Researcher: The target is an RES family NAD+ phosphorylase from Psychroflexus, possibly just one domain of it, and the binder is a 69-residue minibinder.
Target sequence: MKLYRLSREKYTRDLTGTGAMLNGGRWNSRNKYALYTAENISLAKLEVAVHLDFDLIPEDYYLIEIEMPDDATLQIIDSAQLLANWDSIPHSESTQRIGDEFLDSQEFLALKVPSAIVKQEFNYILNPIHTSYSKVKVTAIESFQFDHRLFKR
Starting binder: QSFFDIEDWDEATRADFLEMAREFERAGNDDLARIMRQLASALSGDDPEEQRYARRTARNLRLLARQLQ

Structure prediction before any mutation:
């Protein structure tokens, strides 16, 4: 299964989930390693817009294609079971609790979650400490250029 | 009329955000329209950090929407 994320040049092969560990995300509290991926390229680009301060970091970005194994164990979150504000921007703590339980349990390789950005599309949160994580691989790296105005101020 | 005409995002108003939401709707992008309405609500509040976040995020989404097909 092909998944997508954006990264800066020096992190193009870094699958540790350190960024999410340092900052937290919609689906993880700080101090928990998680790798955020999108089901398609356009979604991966849009998800970055919510989390980056482009005004401060003018760098080249790369589109990273990631292969997840065919036997990956998935936990699937149905949006009908989420609180009404789960898709808020910025995110709430309710979705972090769900993601933290997924990460701590180590039962599943990936958490399939609805996107807060594109409602009929999905993101996949990968657990770097899951026993099958060694099967997760970078399969392609392509340069990507944001509009330069995203970095000016 | 056009969110491309807003050159000073520090001066963008709630009405500007709502006009951008309508432009996304007309283009068939209901997801970005919904998000623009959420960001517009932050401009009605009194939290400067939330207002700065809302303006920066709206700019990012508008510029990225132009790059995406």
């Amino acid at each position: 299964m092909k998944l997508y994320r954006l990264s800066r040049e020096k992190y193009t092969r870094d699958l540790t989930g350190t960024g999410a560990m340092l900052n937290g995300g919609r689906w993880n509290s700080r101090n928990k390693y998680a790798l955020y991926t999108a089901e398609n390229i356009s979604l991966a680009k849009l998800e970055v817009a919510v989390h980056l301060d482009f005004d401060l970091i003018p760098e080249d970005y790369y589109l990273i294609e990631i292969e997840m194994p065919d036997d990956a164990t998935l936990q699937i979150i149905d949006s009908a079971q989420l609180l009404a504000n789960w898709d808020s921007i910025p995110h709430s703590e309710s979705t972090q609790r769900i993601g933290d339980e997924f990460l701590d349990s180590q039962e599943f390789l990936a958490l399939k979650v609805p996107s807060a950005i594109v409602k009929q599309e999905f993101n996949y949160i990968l657990n770097p400490i899951h026993t099958s994580y060694s099967k997760v691989k970078v399969t392609a790296i392509e340069s990507f250029q944001f509009d330069h105005r995203l970095f000016k101020r | 009329q056009s969110f491309f005409d807003i050159e000073d995002w520090d001066e963008a108003t709630r009405a500007d955000f709502l006009e951008m939401a309508r432009e996304f709707e007309r283009a068939g992008n209901d997801d970005l329209a919904r998000i623009m309405r959420q960001l517009a609500s932050a401009l009605s509040g009194d939290d400067p950090e939330e207002q700065r976040y809302a303006r920066r995020t709206a700019r990012n989404l508008r510029l990225l929407a132009r790059q995406l097909q």
Structures and binding outcomes here all come from a structure-prediction model; none was measured.

Researcher: The first trial joins two swaps, R34N and L64S. Binder Arg34, on helix 2, hydrogen-bonds to the backbone of target Ala116 and Ile117 and lies along target Lys119. Binder Leu64, on helix 3, packs against target Lys45, Leu46 and Phe146. Does the pair disrupt the binder's association with the target?

Modeller: Yes, association is predicted to be disrupted, and by a large margin, so the starting design stays the current lead. The model settles on no trustworthy placement for either new residue. A likely reason is that serine is too small and polar to replace leucine's greasy contacts, while asparagine is shorter than arginine and uncharged. The trial can't divide the blame.

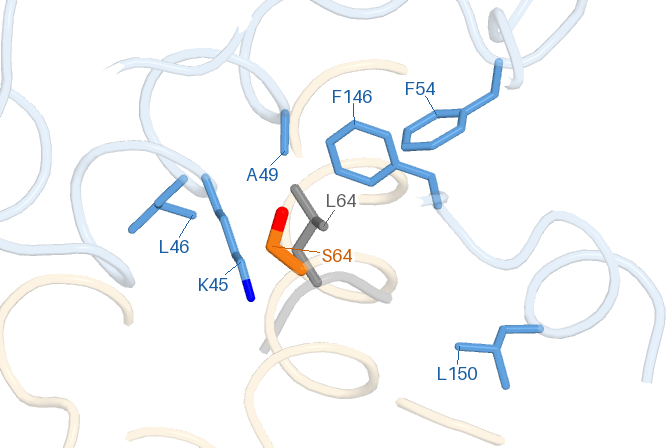
L64S beside target residues Lys45, Leu46, Ala49, Phe54, Phe146 and Leu150, with the old side chain in gray, the new one in orange and the target in blue. Only one of the repeated predictions is pictured each time, with dashes for its possible hydrogen bonds; the text counts only contacts that most of the models share.

Researcher: Next is L39K, also on helix 2. Binder Leu39 only grazes target Ile89. Suppose the swap were present. Would this binder become a poorer binder of the target?

Modeller: Yes, a much poorer one by prediction, and the current lead stands. No reliable position emerges for Lys39. The old contact was too slight to explain so large a drop. Perhaps Leu39 matters more inside the binder, where a charged lysine would sit badly, but that is an inference the target contacts can't confirm.

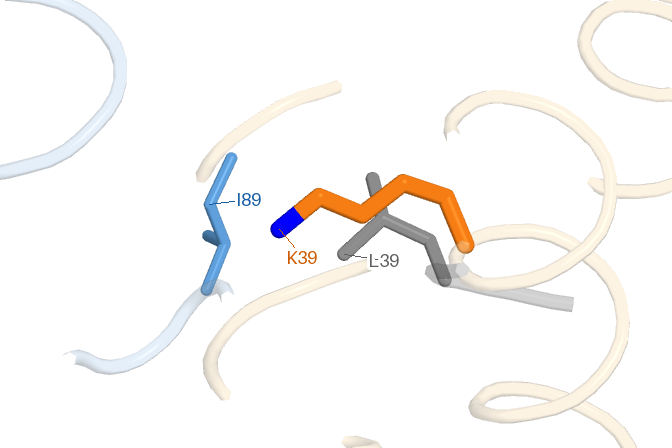
L39K near target Ile89, with the variant laid onto the earlier design's pose.

Researcher: I am working through a panel of designs and would really appreciate your view on R59M. Binder Arg59, on helix 3, forms a salt bridge with target Asp55. Does the swap make the binder stick better to the target?

Modeller: No, it is predicted to make binding worse, a plain loss rather than a large one. The current lead is still the starting design. Met59 has no dependable placement, but methionine carries no charge, so it can't form the salt bridge with Asp55. That probably accounts for at least part of the loss.

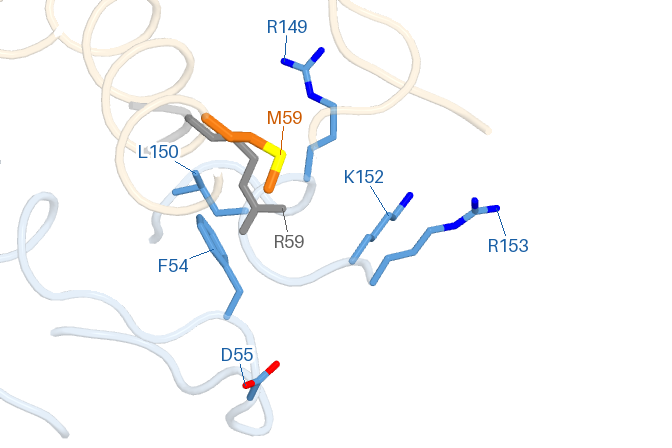
R59M near target residues Phe54, Asp55, Arg149, Leu150, Lys152 and Arg153.

Researcher: Back to position 64, this time with L64V alone. The leucine still packs on target Lys45, Leu46 and Phe146. Does L64V weaken or strengthen binding to the target?

Modeller: It strengthens it, by a large predicted margin, and the L64V design becomes the current lead. Val64 keeps all three contacts and adds target Ala49. Nearby, binder Leu63 now reaches target Phe151 and Leu68 reaches Ser42, while Leu63 loses Arg149 and binder Asn60 loses Leu150. Valine is smaller than leucine but just as greasy, so it may simply fit this patch better.

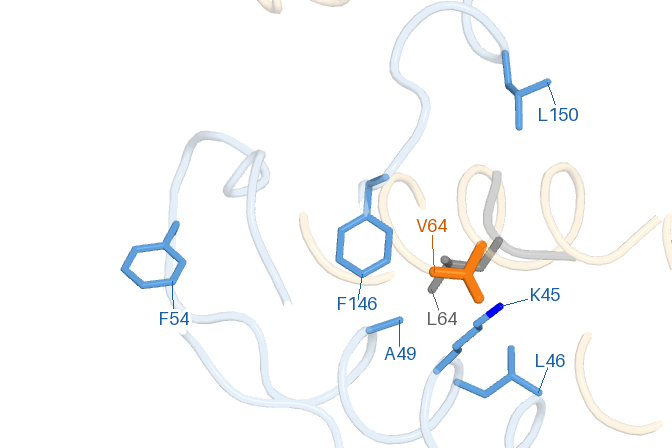
L64V among target residues Lys45, Leu46, Ala49, Phe54, Phe146 and Leu150.

Researcher: On that lead, take D5E, in a loop near the start of the binder. Asp5 has no steady contact with the target. Does the swap disrupt association?

Modeller: No, association is predicted to be essentially unaffected, so the lead doesn't change. Glu5 does pack against target Arg153, and its negative charge suits that positive neighbour. This far out on the edge, the extra contact seems to add little.

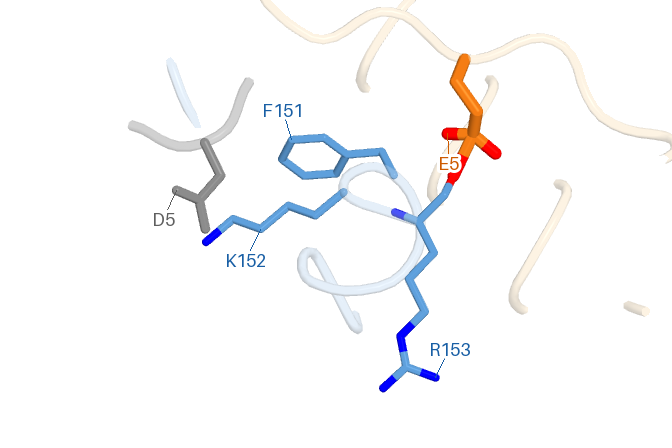
D5E near target residues Phe151, Lys152 and Arg153, with the old binder laid onto the new pose.

Researcher: Now N60Q with L68S, both on helix 3. In the current lead, binder Asn60 packs on target Ala49, Leu52 and Ile57, and binder Leu68 on target Ser42 and Leu46. Suppose both swaps were present. Would this be a poorer binder?

Modeller: Yes, far poorer in the prediction, and the lead is kept. Neither new side chain is placed with any certainty. Glutamine is one carbon longer than asparagine and may not fit the same space, and serine gives up leucine's greasy surface. Since the swaps came together, either could be responsible, or both.

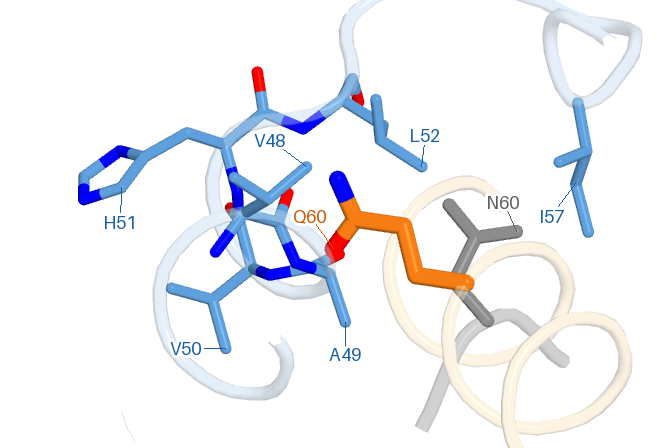
N60Q near target residues Val48, Ala49, Val50, His51, Leu52 and Ile57, with the variant laid onto the earlier design's pose.

Researcher: Another from the panel pairs I35V with L63I. Binder Ile35, on helix 2, packs on target Ile89 and Ile117. Binder Leu63, on helix 3, packs on target Ile57, Leu150 and Phe151. Do they make the binder stick better?

Modeller: Yes, the pair is predicted to improve binding, a plain gain, and it is carried forward as the current lead. Val35 holds both isoleucines, and Ile63 keeps Leu150 and Phe151 but drops Ile57. Elsewhere, binder Arg56 loses a hydrogen bond to the backbone of Leu52, and Val64 loses Ala49. The contact list shrinks, so it doesn't explain the gain. Both swaps do keep the surface greasy, with only a small change of shape, and neither can be credited alone.

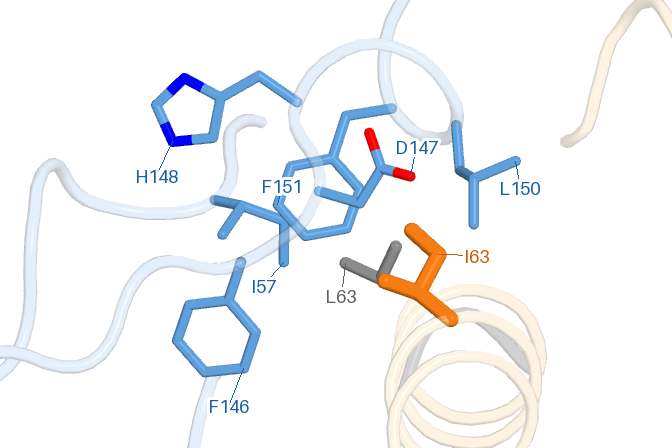
L63I near target residues Ile57, Phe146, Asp147, His148, Leu150 and Phe151.

Researcher: F17L and S44A come next, on helices 1 and 2. Neither Phe17 nor Ser44 has a steady contact with the target. Does the pair weaken or strengthen binding?

Modeller: It weakens it, with a large predicted loss, and the lead holds. Leu17 and Ala44 don't touch the target either. The one recorded change at the interface is that binder Gln38 loses its hydrogen bond to the backbone of Ile89. The effect may run through the binder's own packing, but the contacts can't show that or separate the two swaps.

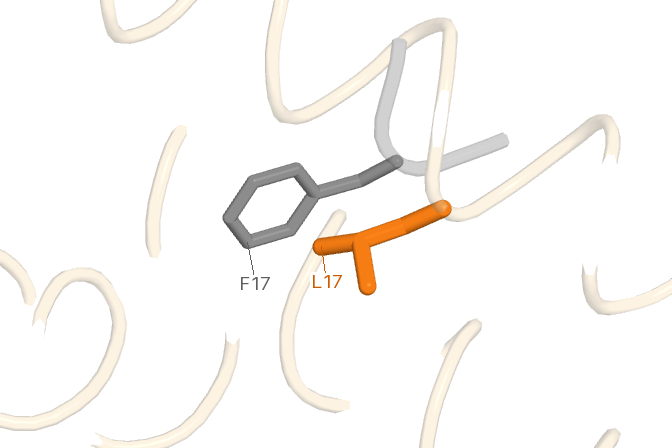
F17L on helix 1 of the binder, with no target residue close enough to be drawn.

Researcher: Position 64 again, now V64M. In the current lead, Val64 packs on target Lys45, Leu46 and Phe146. Does methionine there disrupt association?

Modeller: Yes, association is predicted to be disrupted, though not drastically, and Val64 stays in the lead. Met64 keeps those three contacts and adds target Phe144, while binder Leu32 loses its contact with Leu46. More contact isn't better here. Methionine is longer and more flexible than valine, and may crowd the patch.

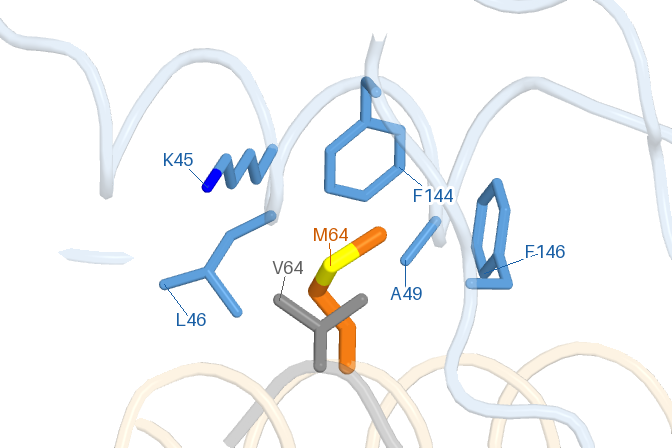
V64M among target residues Lys45, Leu46, Ala49, Phe144 and Phe146.

Researcher: Then D5E returns, together with Q67E. Asp5 still touches nothing steadily. Binder Gln67, late in helix 3, hydrogen-bonds to the backbone of target Gln145 and Asp147 and packs on Phe146 and Asp147. Would the pair make a poorer binder?

Modeller: No, about as good as before by prediction, so the lead doesn't move. Glu67 gives up the backbone hydrogen bonds and the contact with Asp147, but forms a salt bridge with target Lys45 and still packs on Phe146. One kind of polar contact probably makes up for the other. Glu5 finds no steady partner this time.

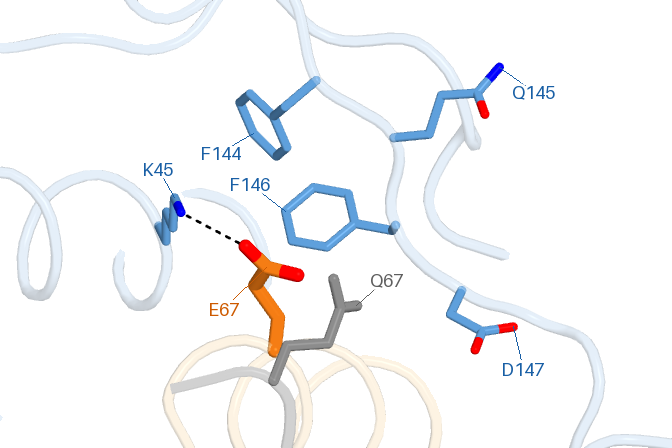
Q67E near target residues Lys45, Phe144, Gln145, Phe146 and Asp147.

Researcher: R34A tests position 34 alone. Arg34 still hydrogen-bonds to the backbone of target Ala116 and Ile117 and lies along Lys119. Does alanine there make the binder stick better?

Modeller: No, it is predicted to make binding much worse, and the lead remains. Ala34 has no steady contact with the target. Binder Asp31 also loses its hydrogen bond to the backbone of Lys119, and Val35 loses Ile117. Alanine has neither the length nor the polar group to replace arginine's hydrogen bonds. Those seem to outweigh the drawback of having Lys119, another positive charge, close by.

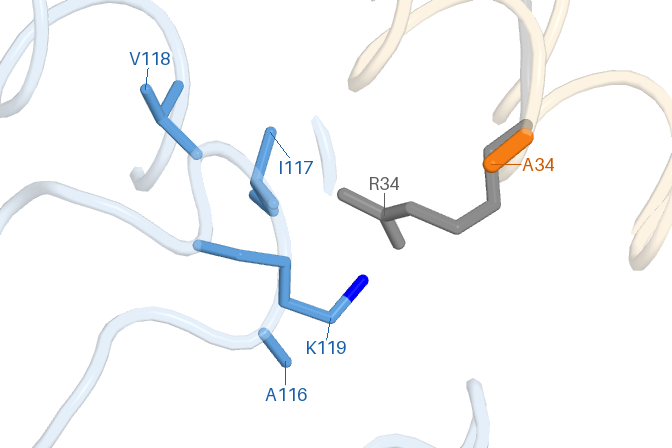
R34A near target residues Ala116, Ile117, Val118 and Lys119.

Researcher: What about R62F, on helix 3? Arg62 makes no steady contact with the target. Does the swap weaken or strengthen binding?

Modeller: Neither; predicted binding holds steady, and so does the lead. Phe62 just brushes target Leu150, and binder Ile63 picks up Ile57. A large aromatic ring that gains so little contact would not be expected to change much.

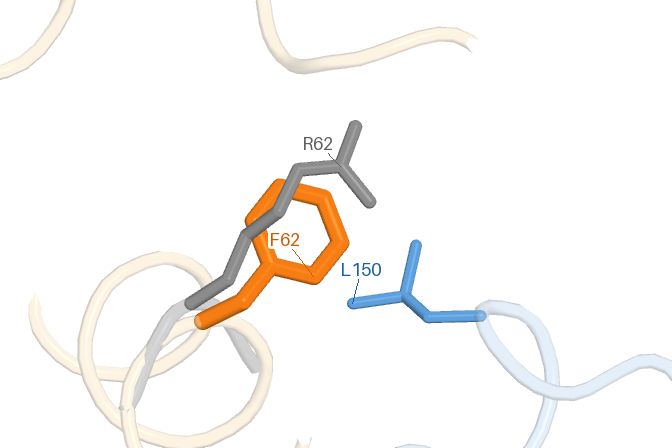
R62F near target Leu150.

Researcher: Next, D5S with N60Y. Asp5 is free of steady contacts, while binder Asn60 packs on target Ala49 and hydrogen-bonds to its backbone. Do these swaps disrupt association?

Modeller: Yes, severely, according to the prediction, and the lead is unchanged. Neither Ser5 nor Tyr60 gets a placement worth reading. Tyrosine is much bulkier than asparagine, so a clash near Ala49 is a reasonable guess. Because D5S came along, the loss can't be pinned firmly on position 60.

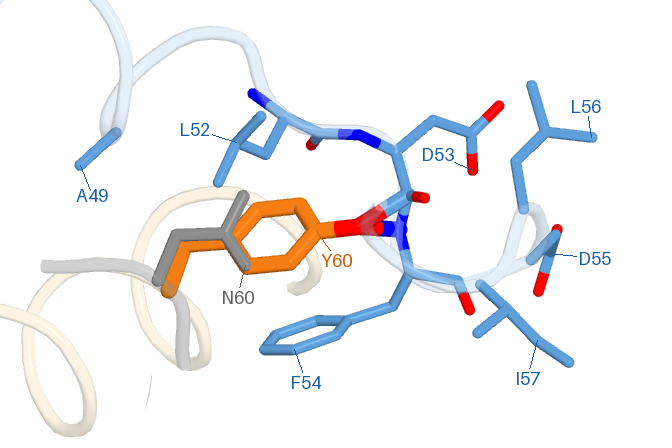
N60Y near target residues Ala49, Leu52, Asp53, Phe54, Asp55, Leu56 and Ile57.

Researcher: Now Q38Y with R52K. Binder Gln38, on helix 2, packs on target Ser88 and Ile89 and hydrogen-bonds to the backbone of Ile89. Arg52, on helix 3, has no steady contact. Suppose both were present. Would the binder be poorer?

Modeller: Yes, much poorer as modelled, and the lead stays put. Tyr38 hydrogen-bonds to target Asp87 and packs on Asp87, Ser88 and Ile89, but the bond to the Ile89 backbone is gone. Lys52 only skims Asp55. Binder Arg34 even gains a salt bridge with Asp87. On paper that looks like a fair exchange, so the contacts don't explain the size of the loss. The missing backbone bond is one candidate.

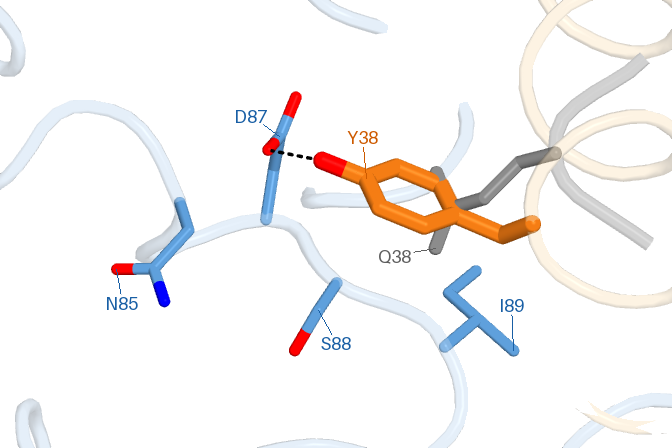
Q38Y near target residues Asn85, Asp87, Ser88 and Ile89.

Researcher: The next pair is L43V and Y53F. Binder Leu43, on helix 2, has no steady target contact. Binder Tyr53, on helix 3, hydrogen-bonds to the backbone of target Val50 and packs on Ile89 and Pro90. Does the pair improve binding?

Modeller: No, binding is predicted to get worse, by a plain margin, and the lead is kept. Phe53 still packs on Ile89 and Pro90, but without tyrosine's hydroxyl it has no hydrogen bond to Val50. That loss may well matter, though L43V could also contribute.

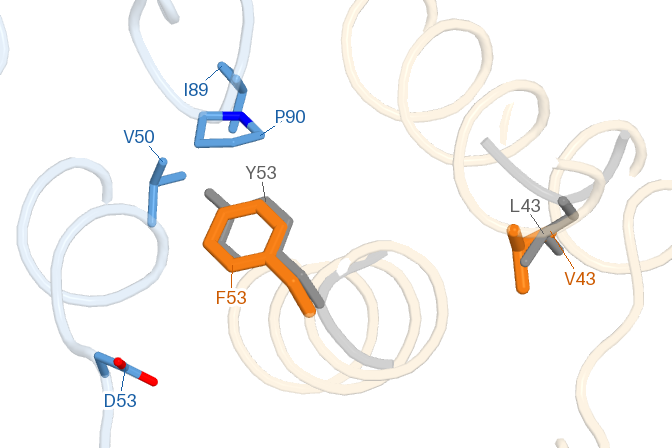
Y53F and L43V, with target residues Val50, Asp53, Ile89 and Pro90.

Researcher: V35K and R59L follow. Binder Val35 packs on target Ile89 and Ile117. In the current lead, binder Arg59 only lightly touches Phe54. Do they weaken or strengthen binding?

Modeller: They weaken it, with a large predicted drop, so the lead survives. Neither new residue is placed reliably. Lysine would bring a charge in between two isoleucines, a poor match for a greasy spot. R59L also removes a positive charge, so the loss may be shared.

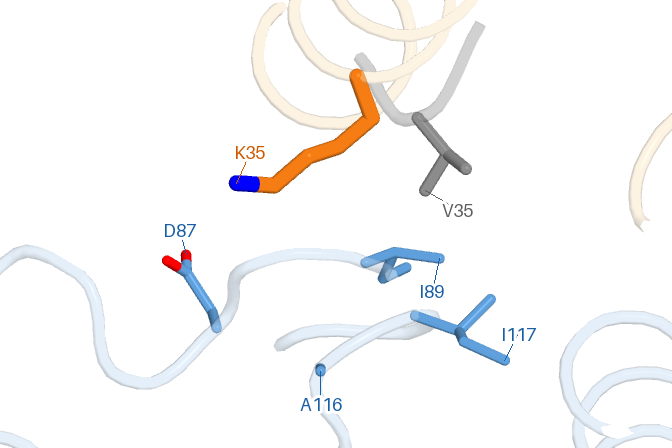
V35K near target residues Asp87, Ile89, Ala116 and Ile117, with the variant laid onto the earlier design's pose.

Researcher: The last trial puts Y53F with R56Y. Tyr53 has the same contacts as before, and binder Arg56, on helix 3, forms a salt bridge with target Asp55. Does this pair disrupt association?

Modeller: Yes, association is predicted to be weaker, again by a plain margin, and the lead is final. Phe53 packs on target Phe54, Ile89 and Pro90, and Tyr56 on Phe54, Asp55 and Leu56. The interface gains greasy contact but loses the hydrogen bond to Val50 and the salt bridge. Those polar losses probably cost more than the packing returns, though their shares are unknown.

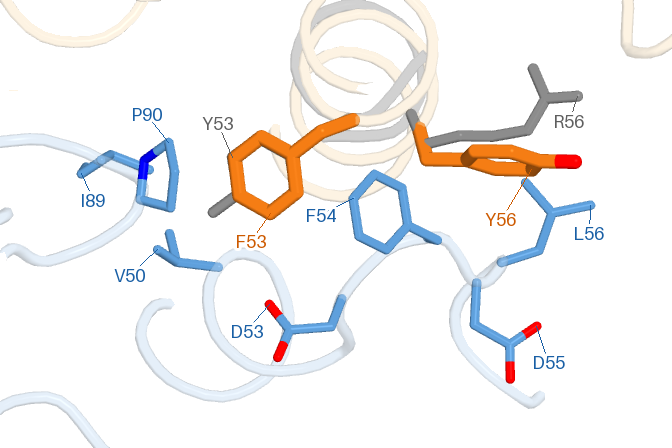
Y53F and R56Y near target residues Val50, Asp53, Phe54, Asp55, Leu56, Ile89 and Pro90.

Researcher: So which design is best overall?

Modeller: The one carrying L64V, I35V and L63I, which is predicted to bind far better than the starting design.
Final binder: QSFFDIEDWDEATRADFLEMAREFERAGNDDLARVMRQLASALSGDDPEEQRYARRTARNLRIVARQLQ

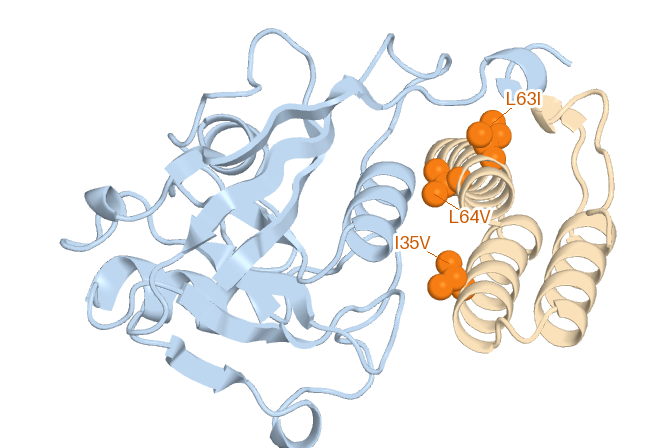
The whole final complex, with the target in pale blue, the binder in pale orange and the side chains that differ from the start as orange spheres.

Researcher: What does this target want from a binder?

Modeller: The predictions favor two neighbouring helices that combine compact greasy side chains with well-placed polar ones. At position 64, facing target Lys45, Leu46 and Phe146, valine does better than leucine or methionine; serine appeared only in a pair that lost heavily. Position 35, between Ile89 and Ile117, seems to want a branched greasy residue, and position 63, against Leu150 and Phe151, accepts isoleucine. The evidence for both comes from paired swaps.

Researcher: And the polar positions?

Modeller: Arg34 is the clearest: keep its long, hydrogen-bonding side chain by the backbone of Ala116 and Ile117, since alanine alone costs a great deal. Arg59 is worth keeping too, as R59M alone is worse. Tyr53, with its bond to the Val50 backbone, Asn60 beside Ala49, Gln38 at Ile89 and Arg56 at Asp55 all look worth keeping, but they were only changed alongside other residues. Position 67 is more tolerant, taking glutamine or glutamate.

Researcher: What should be avoided?

Modeller: Avoid lysine at position 39, and probably at 35. Be wary of larger side chains at 60, and of losing the leucine at 68. Don't expect much from positions 5 or 62, where D5E and R62F change almost nothing. And don't judge by the number of contacts alone: V64M gains one and is still predicted to be worse, while I35V with L63I loses a few and is predicted to be better.